User: A tryptophan sits in one strand of a site on the lipocalin-like domain-containing protein from Owenweeksia hongkongensis. What suits that surface?

The target sequence: MGKYFLSIFLLITGNSIIAQVDIELLHKRWTQAFLNDSNAVVPIGLTRGGLDHIIFSEDGELTFEGAPMCGIGLNYYGDWALNSKDSILTLRYTSKQDIFSGESQIDETEVYKIEKLSPTNLILSELNSKDPRRLSWLYESK

The starting nanobody, numbered sequentially: QVQLQESGGGLVQAGGSLRLSCAASGSSSKPIVMGWYRQAPGKQREFVAISVSSKTYYAGSVKGRFTISRDNAKNTVYLQMNSLEPEDTAVYYCNVQYGAKEYWGQGTQVTVSA

Predicted structure:
Amino acid sequence: MGKYFLSIFLLITGNSIIAQVDIELLHKRWTQAFLNDSNAVVPIGLTRGGLDHIIFSEDGELTFEGAPMCGIGLNYYGDWALNSKDSILTLRYTSKQDIFSGESQIDETEVYKIEKLSPTNLILSELNSKDPRRLSWLYESK
Amino acid sequence: QVQLQESGGGLVQAGGSLRLSCAASGSSSKPIVMGWYRQAPGKQREFVAISVSSKTYYAGSVKGRFTISRDNAKNTVYLQMNSLEPEDTAVYYCNVQYGAKEYWGQGTQVTVSA
Repeated sequence: MGKYFLSIFLLITGNSIIAQVDIELLHKRWTQAFLNDSNAVVPIGLTRGGLDHIIFSEDGELTFEGAPMCGIGLNYYGDWALNSKDSILTLRYTSKQDIFSGESQIDETEVYKIEKLSPTNLILSELNSKDPRRLSWLYESK
Repeated sequence: QVQLQESGGGLVQAGGSLRLSCAASGSSSKPIVMGWYRQAPGKQREFVAISVSSKTYYAGSVKGRFTISRDNAKNTVYLQMNSLEPEDTAVYYCNVQYGAKEYWGQGTQVTVSA
């Protein structure tokens, strides 16, 4: 293998090739990013302050840290699940926290195809959409 | 240890119906995602249907013909397959996800004859 930056594990089983996402690359705090005109994942602005972040904990917990708006940050919490063989990521949000109104219960679900997962880039697209929105996230080890 | 028990496959003529089931046991946690995938000879595995919370998602090729449902009390997922076509011939795999842990069934053969 030797290619951990693109987490495709190829298994030849009979007449098929199975691509598999490397789940260990996902366990990070990812910073909101965008795709430029060349489809590269690039940072937003000069700093990462005031950006959304998403965290996939090893124990299956999901945290979305919303960028502050007018001094108000909105965090979402829940679970994530990964089908690593078919590169399908499920996000389930079960609560949210507002610094003024406190915690409340929610039930929000998002399902994505992982288009790319490397040590520094995460690209997601909406599952089963004719014109899927693509979300991009960046990790910098500093 | 999570165990998956799949059933319901077999041979059916085109236009017929089959119902697959997959029961997950061996965990006190409830599955987050339950779903079905299939692999035809010489082809890559493909997504068929998944169920998470109150939402369902289908591959375009099966939408309108297949229905996924689950019984959360039994941790069991079903796939009702109607209007079967020879192109639906594949091994169908159950997939169950408990966050970072995922489990796969051994697969059940579905064969649709002309």

Model: That is the target's Trp80, in a site of strands and loops. All structures and binding outcomes here are computed, not measured.

User: So if I introduce Y57G, Y58R and G99R into the nanobody, does binding go down?

Model: Yes, predicted binding drops sharply, and no reliable pose emerges. In the parent sequence, our running best, Tyr57 rests on the target's Val111 and the Tyr58 backbone hydrogen-bonds to its Asn128, while Gly99 makes little contact. No single substitution can be blamed.

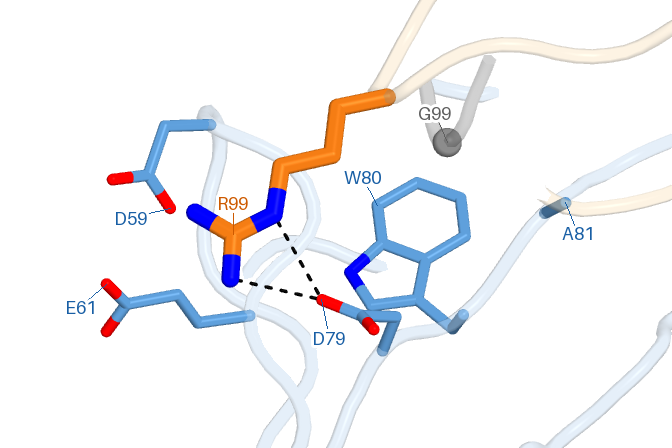
G99R near target Asp59, Glu61 and Asp79, with the old side chain gray, the new orange and target residues blue. Only one of the repeated predictions is pictured each time, with dashes for its possible hydrogen bonds; the description keeps to bonds found in a majority of the models.

User: Is the I32D, A59S, A100Q mutant a stronger binder?

Model: No, it is predicted to be far weaker, with uncertain placement. Ile32 normally meets the target's Asp79 and Arg92, Ala100 meets its Trp80, and Ala59 has no steady partner. A new aspartate might repel that Asp79.

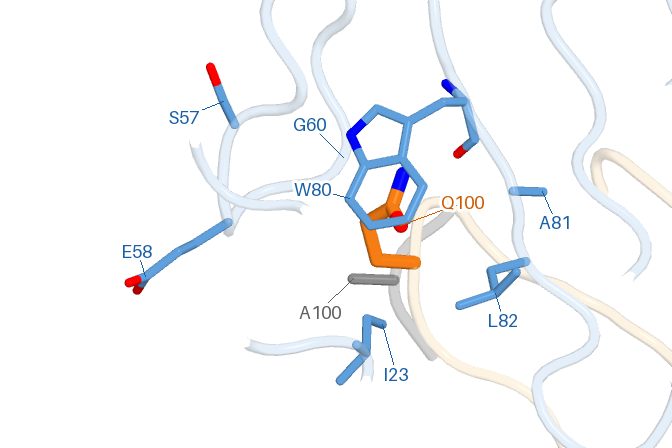
A100Q, overlaid on the parent pose, near target Trp80.

User: What consequence do Y57H, G99R and A100G have for binding?

Model: Essentially none is predicted. His57 keeps contact with the target's Val111 and Arg99 forms a salt bridge to its Asp79, but Gly100 leaves its Trp80. Gains and losses may cancel.

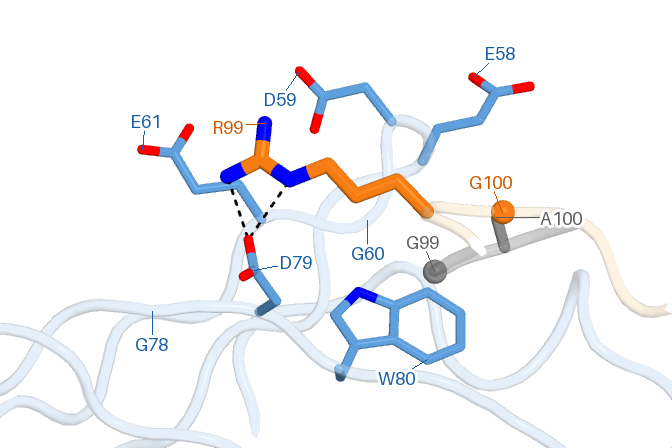
G99R and A100G near target Gly60, Asp79 and Trp80.

User: If I introduce I32Y, S53A and A100H, does binding go down?

Model: Yes, steeply, in the prediction, with no trustworthy pose. Ser53 only grazes the target, but rings at 32 and 100 might crowd its Arg92 and Trp80.

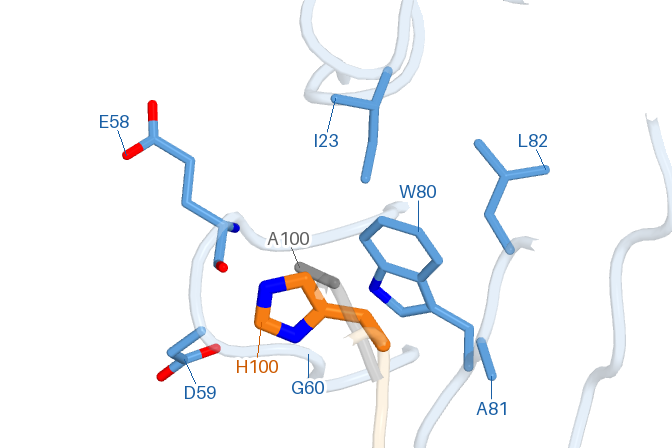
A100H near target Glu58 and Trp80.

User: Is the E102H mutant a stronger binder?

Model: No, it is computed to be much weaker and lacks a dependable pose. Glu102 in CDR3 hydrogen-bonds to the backbone and side chain of the target's Ser84, which histidine probably cannot reproduce.

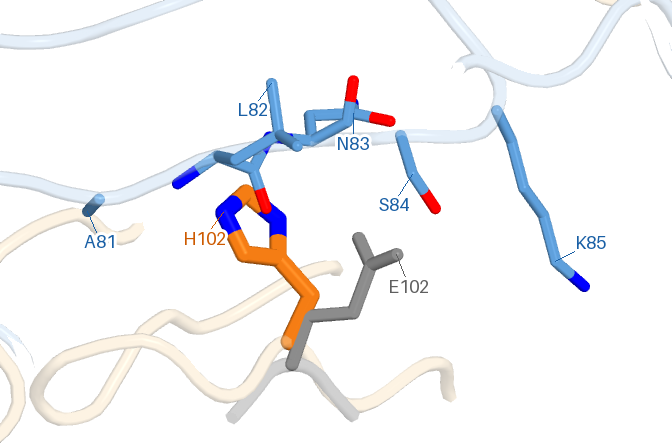
E102H, overlaid on the parent pose, near target Asn83 and Ser84.

User: What do I50Y and A100L do to binding?

Model: Predicted binding becomes far weaker, with the pose unresolved. Ile50 lies against the target's Ile88 and Ala100 against its Trp80; either larger replacement may fit poorly.

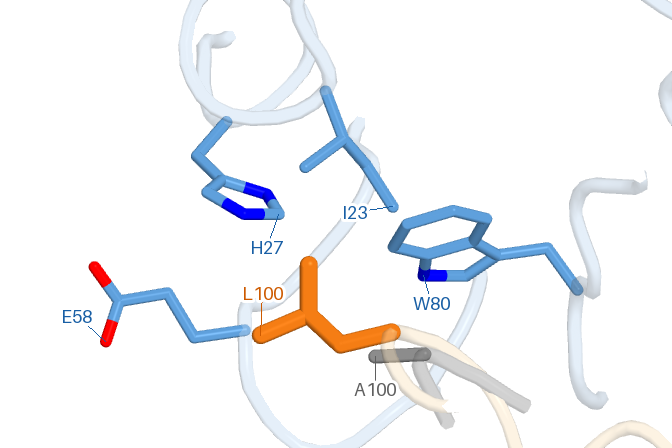
A100L near target Ile23 and Trp80.

User: With Y57Q, Q97T and G99M, does binding go down?

Model: Yes, a large drop is predicted, without a credible pose. The mutant removes the ring touching the target's Val111 and shortens Gln97, which hydrogen-bonds to the target's Leu82 backbone. Methionine's share is unclear.

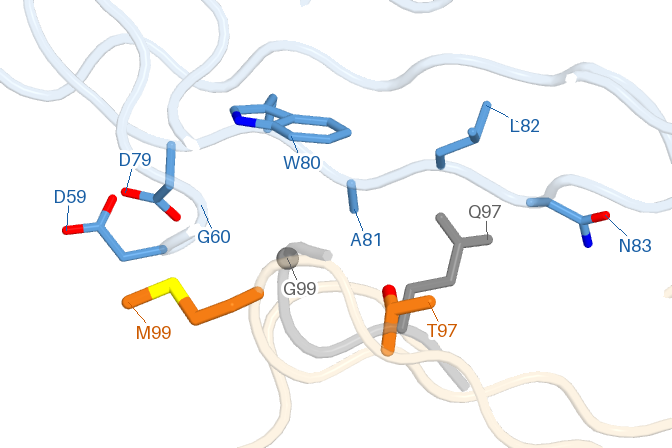
G99M and Q97T near target Asp79, Ala81 and Leu82.

User: Is the S53R mutant a stronger binder?

Model: No, it is modelled as far weaker, with no settled placement. Ser53 in CDR2 only brushes the target's Arg92, Asp107 and Thr109, so crowding or repulsion from that arginine seems likelier than a lost contact.

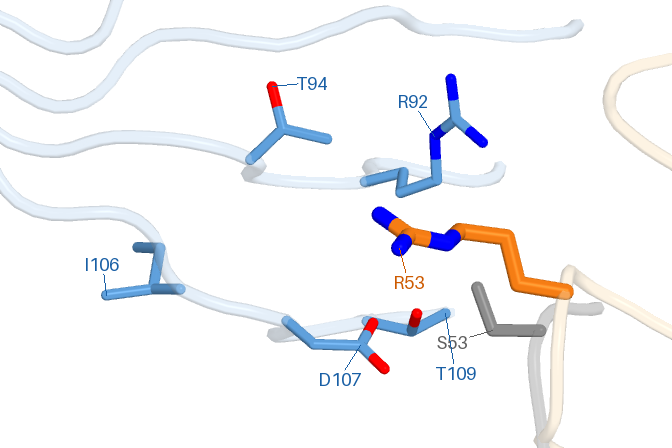
S53R near target Arg92, Asp107 and Thr109.

User: What consequence does G99R alone have?

Model: Predicted binding becomes stronger. Gly99 in CDR3 hardly reaches the target, whereas arginine extends past the target's Gly60 and forms salt bridges with its Glu61 and Asp79. Positive charge appears to suit this acidic patch. This mutant becomes the parent sequence.

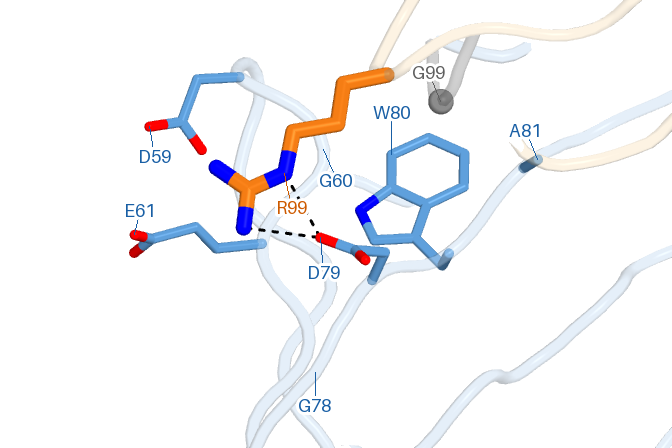
G99R near target Gly60, Glu61 and Asp79.

User: So if I add V52R, does binding go down?

Model: Yes, it is expected to fall steeply, and the pose is uncertain. Val52 in CDR2 nestles against the target's Thr90 and Thr109, probably leaving too little room for arginine.

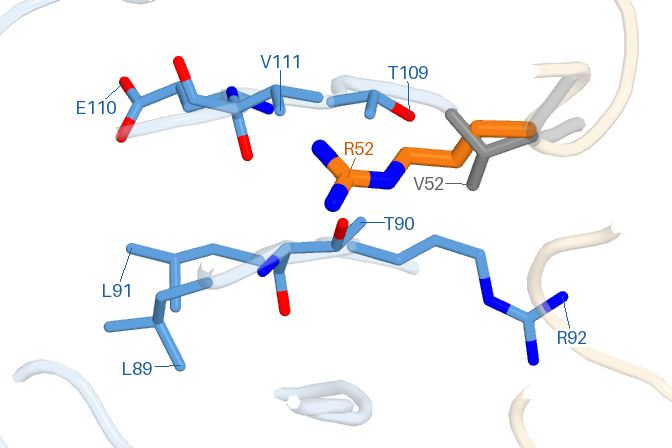
V52R, overlaid on the parent pose, near target Thr90 and Thr109.

User: Is the Y57R, E102S mutant a stronger binder?

Model: No, it is predicted to be much weaker, with no reliable placement. It replaces both the ring on the target's Val111 and the carboxylate holding its Ser84; either could matter.

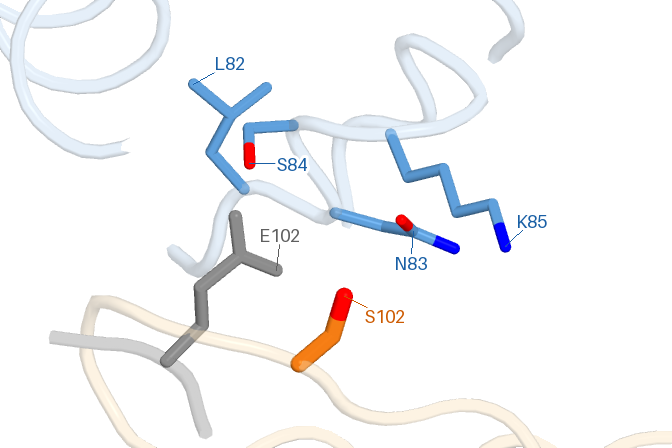
E102S near target Asn83 and Ser84.

User: What consequence does E102K have?

Model: Computed binding becomes far weaker, with no convincing pose. Lysine cannot accept hydrogen bonds from the target's Ser84 as glutamate can, and it may repel the target's Lys85.

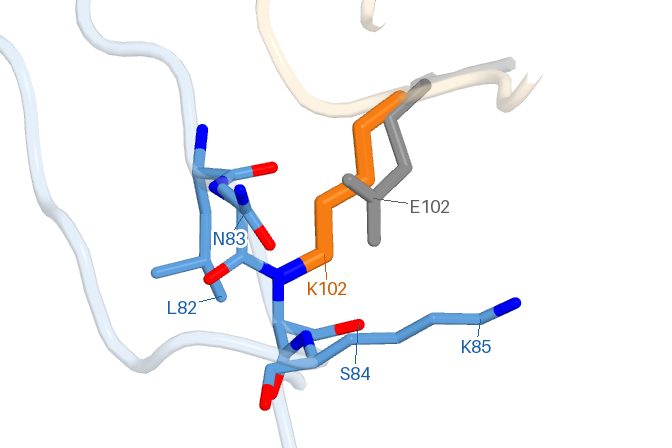
E102K, overlaid on the parent pose, near target Ser84 and Lys85.

User: If I introduce V52T and Q97L, does binding go down?

Model: No, predicted binding goes up. Threonine keeps roughly valine's shape and hydrogen-bonds to the target's Thr109, as the binder's Ser54 now does too. Leu97 gives up glutamine's hydrogen bond but still covers the target's Ala81, Leu82 and Asn83. The substitutions cannot be credited separately, and both enter the parent sequence.

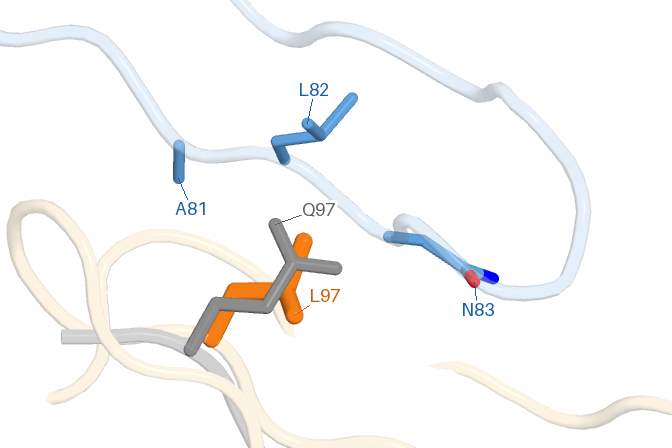
Q97L near target Ala81, Leu82 and Asn83.

User: Is the I32L, S54T mutant a stronger binder?

Model: No, it is predicted to bind about as well. Leu32 keeps the target's Asp79 but loses its Ala81 and Arg92, and Thr54 loses the hydrogen bond to its Thr109 backbone. New links, from Arg99 to target Asp59 and from Ala100 to the target's Trp80 backbone, may compensate.

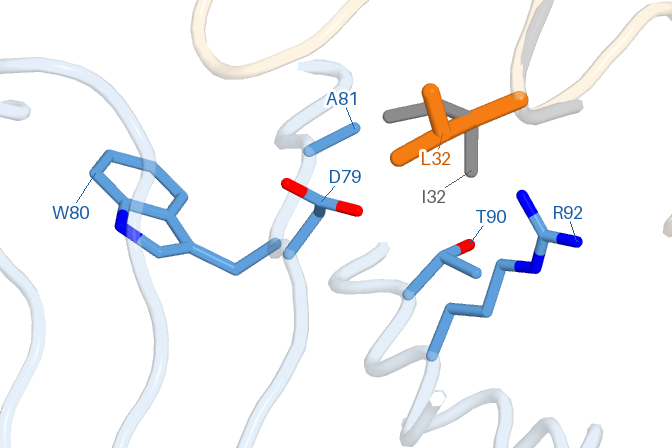
I32L near target Asp79, Ala81 and Arg92.

User: What consequence do I32L, V33S and S54T have together?

Model: Modelled binding becomes stronger. Leu32 touches the target's Asp79, Trp80, Thr90 and Arg92, and the backbones of binder Lys30 and Pro31 hydrogen-bond to that arginine. Thr54 keeps its bonds to target Thr109, though Arg99 loses its salt bridge to target Glu61.

Only V33S distinguishes this from the previous mutant. Serine largely gives up valine's contact with target Thr90, so it may help indirectly, letting CDR1 settle closer. All three substitutions join the parent sequence.

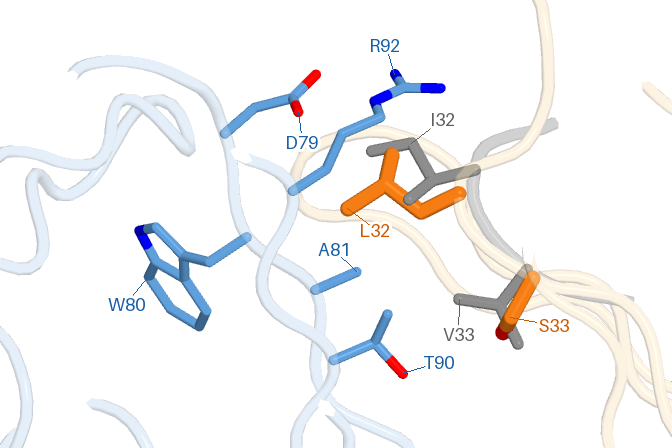
I32L and V33S near target Trp80, Thr90 and Arg92.

User: With Y58H, does binding go down?

Model: No, it holds steady in the prediction. Position 58 hydrogen-bonds to the target's Asn128 through its own backbone, which histidine preserves. The parent sequence keeps tyrosine.

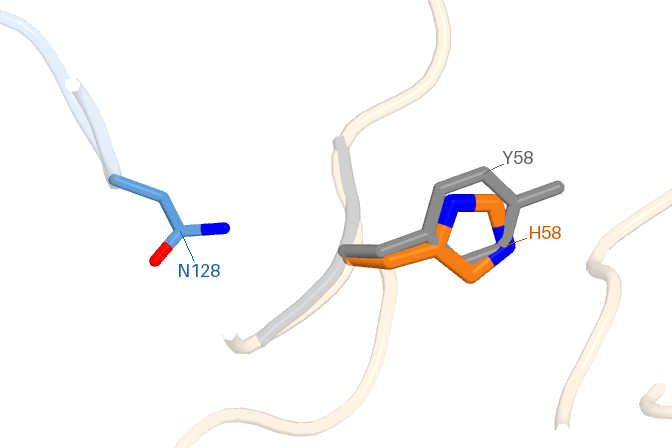
Y58H near target Asn128.

User: Is the L32Q, I50F, L97N mutant a stronger binder?

Model: No, it is predicted to be far weaker, without a dependable pose. Polar groups replace the leucines facing the target's Trp80 and Leu82, and a ring replaces the isoleucine on its Ile88. Any of these could spoil the fit.

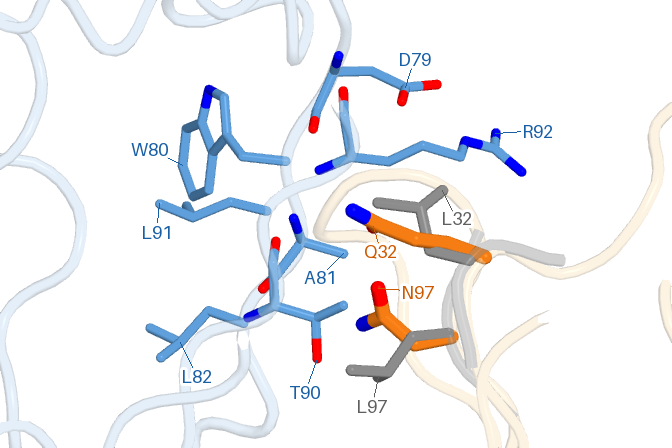
L32Q and L97N, overlaid on the parent pose, near target Trp80, Leu82 and Arg92.

User: What do K30R, Y57D and E102D do to binding?

Model: Predicted binding becomes much weaker, and placement is uncertain. Lys30 binds through its backbone, which arginine could preserve. However, Asp57 removes a ring lying against the target's Val111, Leu127 and Asn128, and Asp102 may fall short of its Ser84.

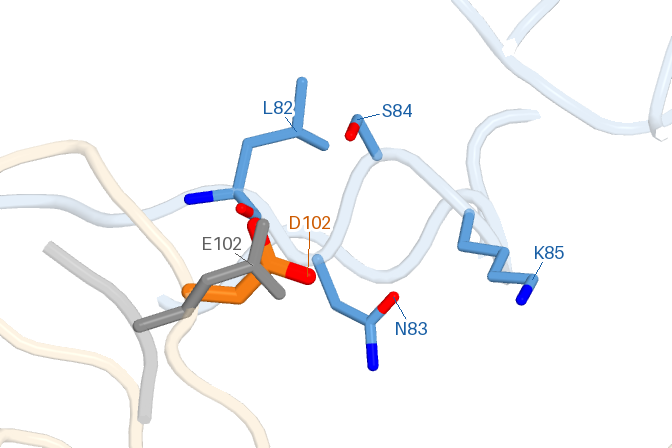
E102D near target Asn83 and Ser84.

User: Which design is best overall, and what does this target want?

Model: The best carries I32L, V33S, V52T, S54T, Q97L and G99R. It is predicted to bind far better than the start, with a confidently modelled interface.

Its sequence: QVQLQESGGGLVQAGGSLRLSCAASGSSSKPLSMGWYRQAPGKQREFVAISTSTKTYYAGSVKGRFTISRDNAKNTVYLQMNSLEPEDTAVYYCNVLYRAKEYWGQGTQVTVSA

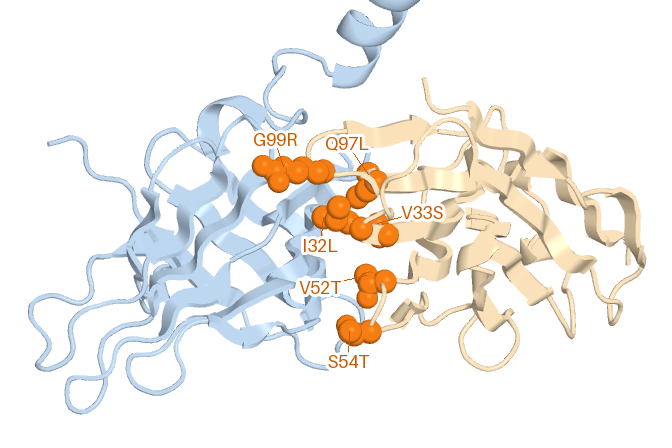
The final complex, with the target pale blue, the binder pale orange and side chains that differ from the start as orange spheres.

In CDR3, the predictions favor arginine at 99 for the target's acidic Asp59, Glu61 and Asp79, and glutamate at 102 for its Ser84. Leu97 and a small Ala100 fit along the target's Trp80 strand. In CDR1, they favor Leu32 paired with Ser33, with the backbone engaging target Arg92. In CDR2, they favor small hydroxyl side chains at 52 to 54 facing target Asp107 and Thr109, Ile50 against target Ile88, and a ring at 57 over target Val111. Framework Tyr37, Arg45, Phe47 and Trp104 also make contact but are untested.

The predictions argue against arginine at 52 or 53 and against replacing Glu102. Larger residues at 50 or 100 and loss of the ring at 57 also look unfavorable, though that evidence comes only from combined substitutions.